Client: The target is a RelE/ParE-family toxin from Cyanophyceae, the toxin half of a bacterial toxin-antitoxin pair. The binder is a 65-residue miniprotein. Here are both starting sequences.

Target: MTGLIPFSIEESENFKRSFKKLRKVHGDAFVELIVEVLEDLIADQYPPNSRQEPLPGKIDLPEGWTFHKLELRFAKGASGQIRLMYLVNSEMFVITPVWIYSHEQFTKRPADADLKSVIREILDC

Starting binder: MTREEKVRRDARRYAILFGEDDFEEFRRLFGLARLGRRERREAYRIFREEWAAVEAEKAARRRAR

This is the structural model for those sequences.
Amino acid sequence: MTGLIPFSIEESENFKRSFKKLRKVHGDAFVELIVEVLEDLIADQYPPNSRQEPLPGKIDLPEGWTFHKLELRFAKGASGQIRLMYLVNSEMFVITPVWIYSHEQFTKRPADADLKSVIREILDC
Amino acid sequence: MTREEKVRRDARRYAILFGEDDFEEFRRLFGLARLGRRERREAYRIFREEWAAVEAEKAARRRAR
């Protein structure tokens, strides 16, 4: 019997929209990579290519939540430098993808105002 | 693995990761855009089965919290 996986993914509209934008650019191979990455996050929420990410502005997360950014190289150039931002609650065993983007779309990350709005919408805070 | 097995695995993955009941998007994401009419109907049946199963699992987890 395989072990129980306690973590689950709670989807977000912003992640879905941002994922669809990148899929249009990169196609099926990108989809396969990101599906595997998300499955791996279910098993290991803090892999070596992830770091806790600074919060946008002066927002406080509800208890148990932390904000992270995973770094991926899908292809050469800025369009292939992929970042996945996600939230983790280790008490509720939940991962919520927030935004997936390339360095062609954002040099560092999406604007703080947009990140703050999306996080507040996801966490109802 | 068989095509049916791959479709079922991918449909379950789609339901878990994206949480949408969008068969056309599922087909595009998982390379199933060029199915014949019969194969498309079978994929739709599998998609609906896996969607219902995953939604039931999510509801059960919410009740247990």

How does the starting design sit?

Consultant: First, a caution: every structure here is modelled, and every effect on binding is a prediction made by scoring those modelled interfaces, not a measurement. In the model, the binder's helix 1 lies against the target's helices. L17 packs on the target's V35 and L38, F18 on its F15, K16 and F19, and R13 pairs with its E39. From helix 2, F30 also reaches the target's V35, L29 packs on its F19 and R23, and E25 forms a salt bridge with its R23. In helix 3, R62 pairs with the target's E10. The binder's E20, in a loop, pairs with the target's K16 but sits near its E13, a like charge.

Client: Trial 1 is I16K, in helix 1. What does I16 do beforehand?

Consultant: Very little: it only grazes the target's I9. The mutation is predicted to be neutral, so the starting design remains the incumbent. K16 grazes the same I9. With so little contact before or after, there is probably not much to gain or lose here.

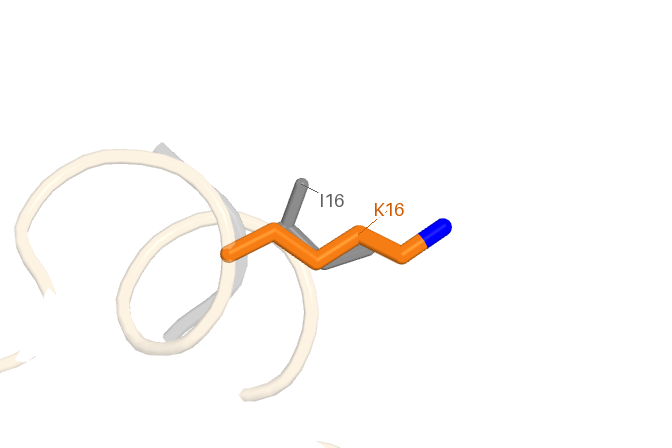
Close-up of I16K, with the old side chain in gray and the new one in orange; target residues are blue in these views, but none is close enough to be drawn here. Dashes in these pictures mark polar contacts in a single prediction; some don't hold up in repeat predictions, and the text doesn't count them.

Client: Trial 2 pairs L17R in helix 1 with F30M in helix 2. What is at stake?

Consultant: Both old residues pack on the target's V35, and L17 also covers its L38. Together the mutations are predicted to be damaging, and the incumbent stays. The model finds no reliable placement for either new side chain. A charged arginine probably suits this greasy patch poorly, but the pair doesn't show how much F30M contributes.

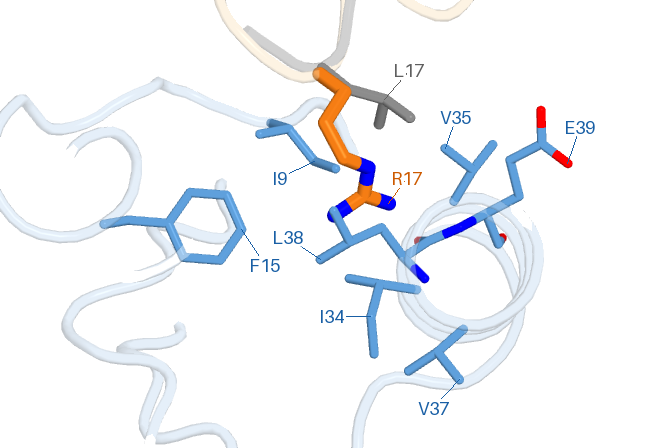
Close-up of L17R, the variant laid onto the earlier design's pose, with the target's I9, F15, I34, V35, V37, L38 and E39.

Client: Trial 3 is R65F, in the binder's C-terminal loop. Does R65 hold anything?

Consultant: Only loosely; it brushes the target's S8, M92 and V94. Swapping it for phenylalanine is predicted to be tolerated, with no real change, so the incumbent stands. F65 packs on the target's F93. One aromatic contact perhaps makes up for the lost charge and light touches.

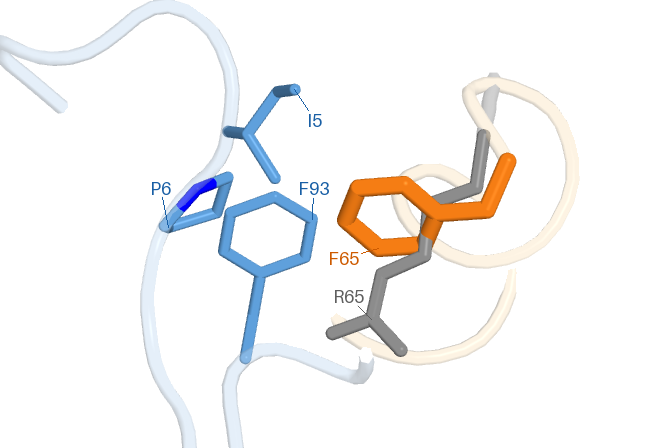
Close-up of R65F, the old binder laid onto the new pose, with the target's I5, P6 and F93.

Client: Trial 4 combines R28I in helix 2 with R61H in helix 3. What do those arginines touch?

Consultant: R28 skims the target's R23 and D28, and R61 skims its S8. The pair is predicted to be advantageous and becomes the new incumbent. H61 now packs on the target's I5, S8 and F93, and its side chain hydrogen-bonds to the backbone of P6 and F93. I28 offers a backbone hydrogen bond to the target's R23, and the binder's K58 gains one to the backbone of I9. Histidine, both aromatic and polar, plausibly suits this mixed surface, though the two mutations aren't separated.

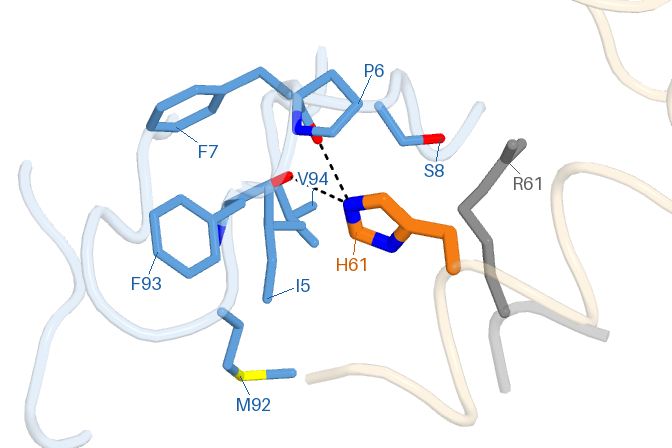
Close-up of R61H, with the target's I5, P6, F7, S8, M92, F93 and V94.

Client: Trial 5 is L17R by itself, on the new incumbent. Is L17 still in the same place?

Consultant: Yes, still against the target's V35 and L38. Alone, L17R is predicted to be strongly damaging, and the incumbent holds. Again no trustworthy pose emerges. This isolates the mutation: a charge probably pays a heavy price for replacing a greasy side chain here.

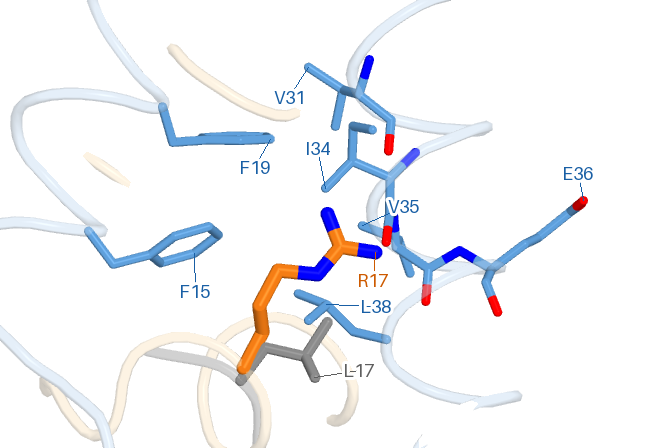
Close-up of L17R, the variant laid onto the earlier design's pose, with the target's F15, F19, V31, I34, V35, E36 and L38.

Client: Trial 6 is R65E. What does R65 do in this incumbent?

Consultant: More than at the start: it pairs with the target's E10 and packs on its M92 and V94. Reversing the charge is predicted to be damaging, so R65 stays. E65 has no lasting contact with the target. Nearby, K58 loses its links to the target's I9 and E11, and H61 its packing on S8. A negative side chain is likely repelled by the target's E10.

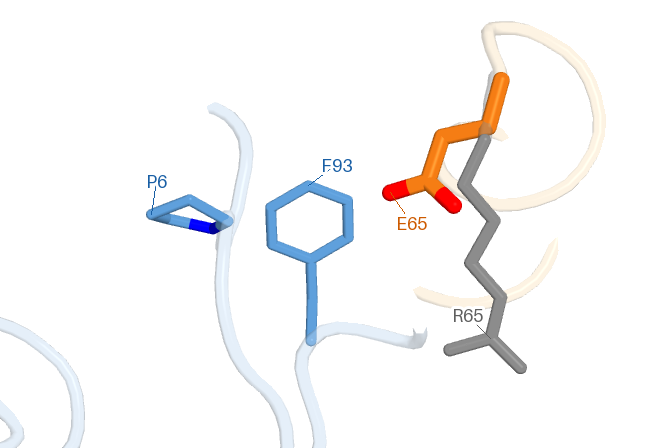
Close-up of R65E, the old binder laid onto the new pose, with the target's P6 and F93.

Client: Trial 7 joins E20M, in the loop after helix 1, with E25L in helix 2. What do the glutamates contribute?

Consultant: E20 packs on the target's K16, close to the like-charged E13, while E25 forms a salt bridge with the target's K20. Replacing both is predicted to be damaging, and the incumbent is unchanged. M20 packs on the target's E11, and L25 on its E11 and K16, but the whole pose shifts, and R13 and L17 lose their packing on V35. Giving up negative charge beside a basic stretch is a likely cause, shared between two mutations.

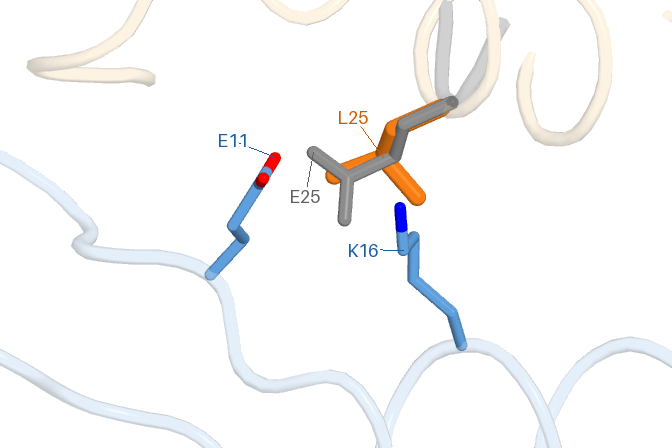
Close-up of E25L, the old binder laid onto the new pose, with the target's E11 and K16.

Client: Trial 8 is L29S, in helix 2. What surrounds L29?

Consultant: The target's F19, R23, D28 and V31, all touched only lightly. The mutation is predicted to be strongly advantageous, and it sets a new incumbent. S29 hydrogen-bonds to the target's R23, while E25 moves its salt bridge from K20 to R23. A small polar side chain probably sits more comfortably beside that arginine than leucine does.

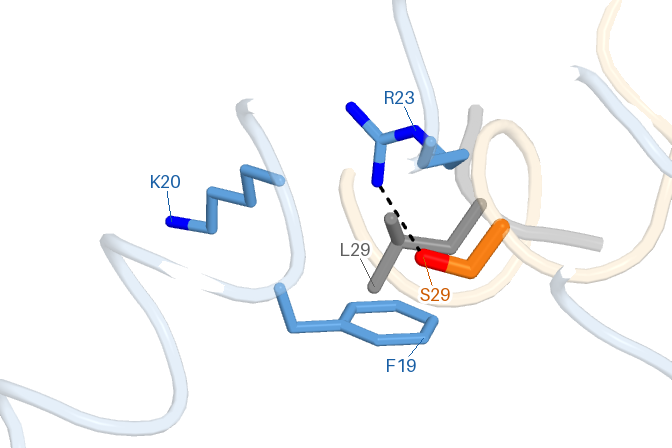
Close-up of L29S, with the target's F19, K20 and R23.

Client: Trial 9 is E25R. What would it replace?

Consultant: A salt bridge with the target's R23 and packing on its K20. The mutation is predicted to be strongly damaging, and the incumbent keeps E25. The model can't place R25 with any confidence. Putting a positive charge against two others most likely causes repulsion.

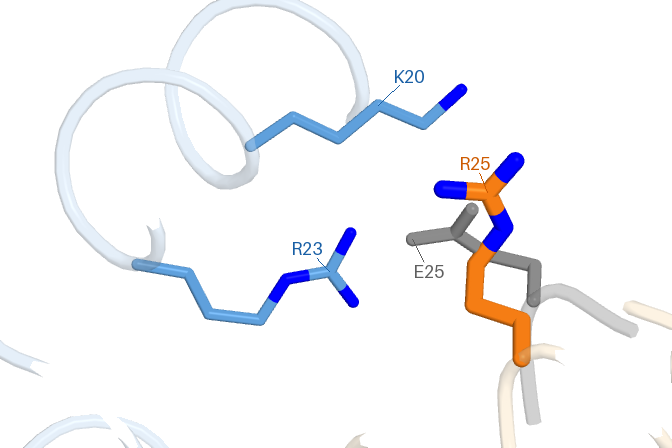
Close-up of E25R, with the target's K20 and R23.

Client: Trial 10 brings F30I in helix 2 together with K58R in helix 3. What do they alter?

Consultant: F30 packs on the target's V35, and the K58 side chain hydrogen-bonds to the backbone of the target's I9. The combination is predicted to be strongly damaging, so neither change is kept. No dependable pose comes back. Isoleucine is greasy and arginine keeps the charge, so the contacts don't explain the size of the drop or say which mutation causes it.

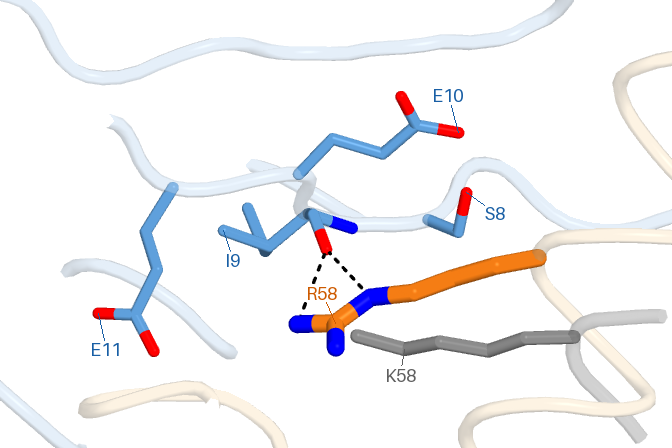
Close-up of K58R, with the target's S8, I9, E10 and E11.

Client: Trial 11 returns to I16K, now on the improved background. Has I16 found more to do?

Consultant: Hardly; it grazes the target's I9 and I42. This time the mutation is predicted to be advantageous, and it joins the incumbent. The binder's K16 still only grazes I9, and the binder's E20 even loses its salt bridge with the target's own K16. The contacts don't account for the gain, or for the difference from the first attempt.

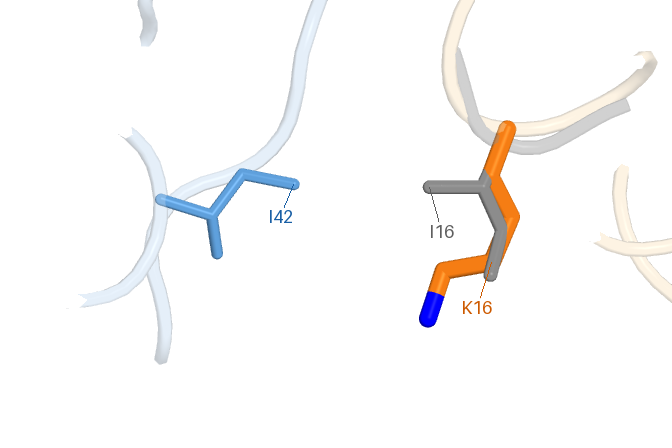
Close-up of I16K on the newer background, with the target's I42.

Client: Trial 12 has R13F and F18D, both in helix 1. What do they displace?

Consultant: R13 pairs with the target's E39 and packs on its V35; F18 packs on its F15, F19 and L38. The double mutation is predicted to be strongly damaging, and the incumbent survives intact. Neither new side chain gets a believable position. An acid among greasy residues is a likely problem, but R13F may share the blame.

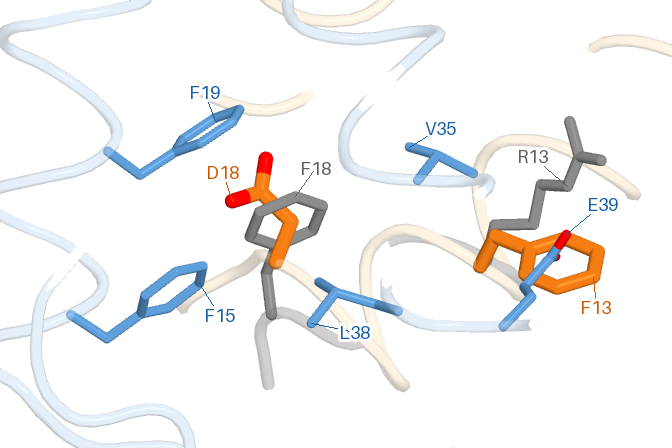
Close-up of F18D and R13F, the variant laid onto the earlier design's pose, with the target's F15, F19, V35, L38 and E39.

Client: Trial 13 makes four mutations: R13K and F18R in helix 1, and H61R and R62K in helix 3. What do those positions hold?

Consultant: R13 and F18 are as just described. H61 packs on the target's I5, S8 and F93 and bonds to the backbone of P6 and F93, and R62 pairs with its E10. The set is predicted to be strongly damaging and is dropped, with no pose worth trusting. F18R puts a charge on a greasy patch, a plausible contributor, but four simultaneous changes can't be untangled.

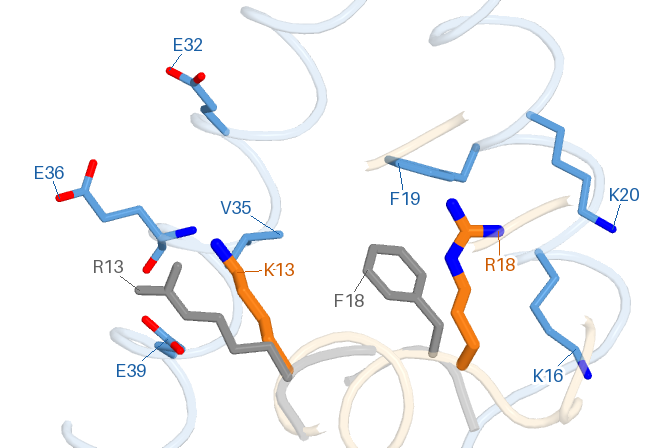
Close-up of F18R and R13K, the variant laid onto the earlier design's pose, with the target's K16, F19, K20, E32, V35, E36 and E39.

Client: Trial 14 couples R13F with S29L. What is given up?

Consultant: R13's salt bridge with the target's E39, and S29's hydrogen bond to its R23. Together they are predicted to be damaging, so the incumbent stands. F13 does pack on the target's V35, L38 and E39, and L29 on its K20, yet L17 loses V35 and E39. The new packing probably doesn't repay the lost polar contacts; the split between the two mutations is unknown.

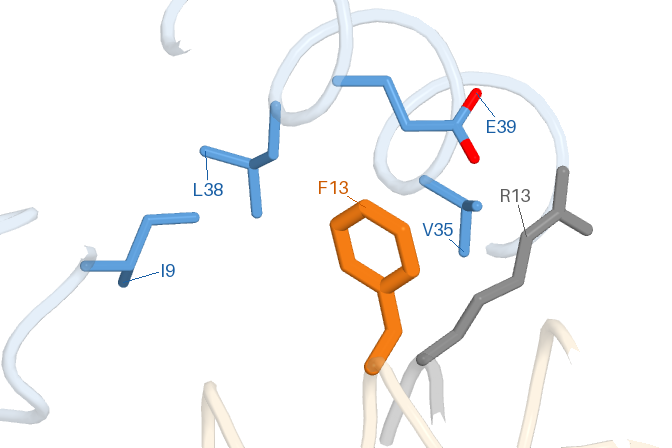
Close-up of R13F, with the target's I9, V35, L38 and E39.

Client: Trial 15 carries Y14H and L17F in helix 1, R27L in helix 2 and R63A in helix 3. Which of those meet the target?

Consultant: Only L17, which packs on the target's V35, L38 and E39. The group is predicted to be advantageous and becomes the incumbent. F17 keeps those three contacts and adds the target's I9 and I42, while R13 also pairs with its E32. H14, L27 and A63 touch nothing steadily. The larger aromatic ring is the likeliest contributor, though no trial isolates it.

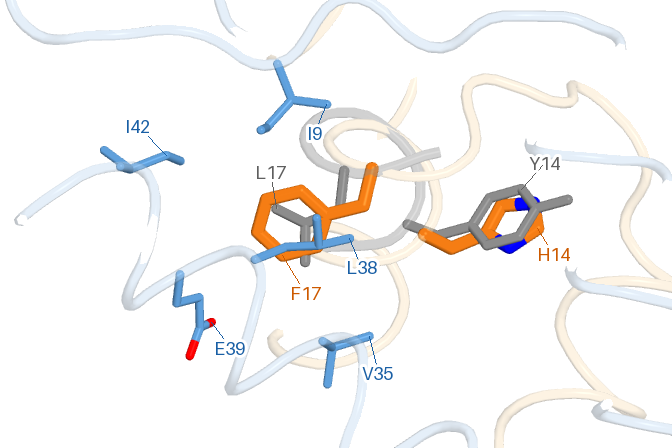
Close-up of L17F and Y14H, with the target's I9, V35, L38, E39 and I42.

Client: Trial 16 is R65K. Is R65 still engaged?

Consultant: Yes, with the target's E10 by salt bridge, and with M92 and V94 by packing. Even this conservative mutation is predicted to be damaging, and the incumbent keeps R65. K65 packs only on M92, and H61 loses the target's I5. The positive charge alone seems insufficient; arginine's larger side chain probably matters too.

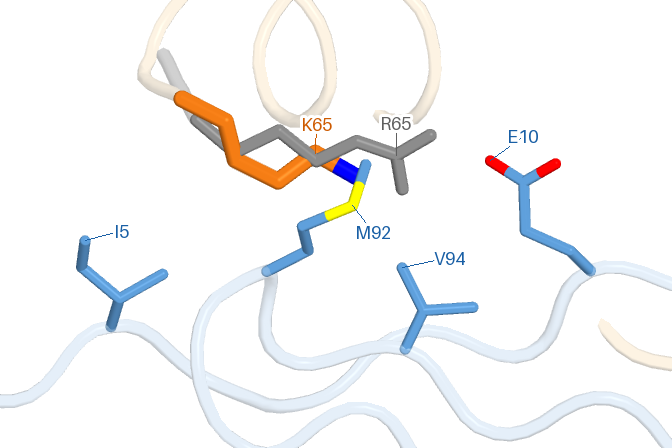
Close-up of R65K, with the target's I5, E10, M92 and V94.

Client: So where does the run end?

Consultant: With the design from trial 15, the best overall and predicted to be far better than the start. It carries Y14H, I16K, L17F, R27L, R28I, L29S, R61H and R63A.

Best design: MTREEKVRRDARRHAKFFGEDDFEEFLISFGLARLGRRERREAYRIFREEWAAVEAEKAAHRAAR

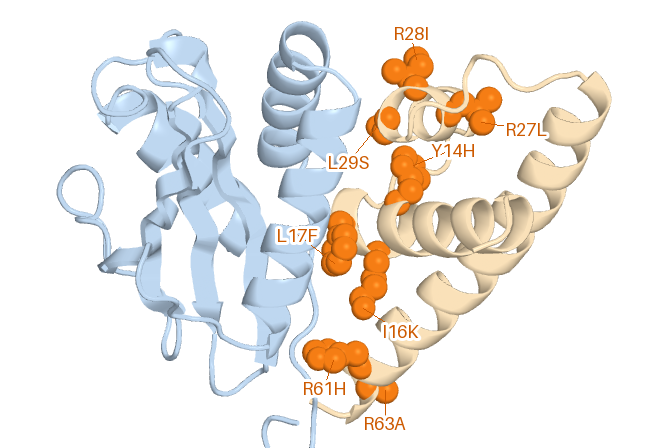
The whole complex, target in pale blue and binder in pale orange, with the side chains that differ from the start as orange spheres.

Client: What does this target want from a binder?

Consultant: The predictions favor matching each patch in kind. Around the target's F15, F19, V35 and L38, they favor greasy side chains at 17, 18 and 30. Arginine at 17 is clearly disfavored, phenylalanine there looks promising, and the evidence at 18 and 30 comes only from combined mutations. Beside the target's basic K20 and R23, they favor glutamate at 25, never arginine, and a small polar serine at 29.

Toward the target's acidic residues, positive charge fits: R13 faces E32 and E39, K58 faces E11, and R62 and R65 face E10. Only position 65 is tested alone: glutamate and lysine both lose there, while phenylalanine is merely neutral on the starting design. H61 suits the pocket of I5, S8 and F93, though it arrived alongside R28I. At the edge, lysine at 16 is neutral or helpful depending on the background. Above all, avoid charges on the greasy patch and like charges face to face.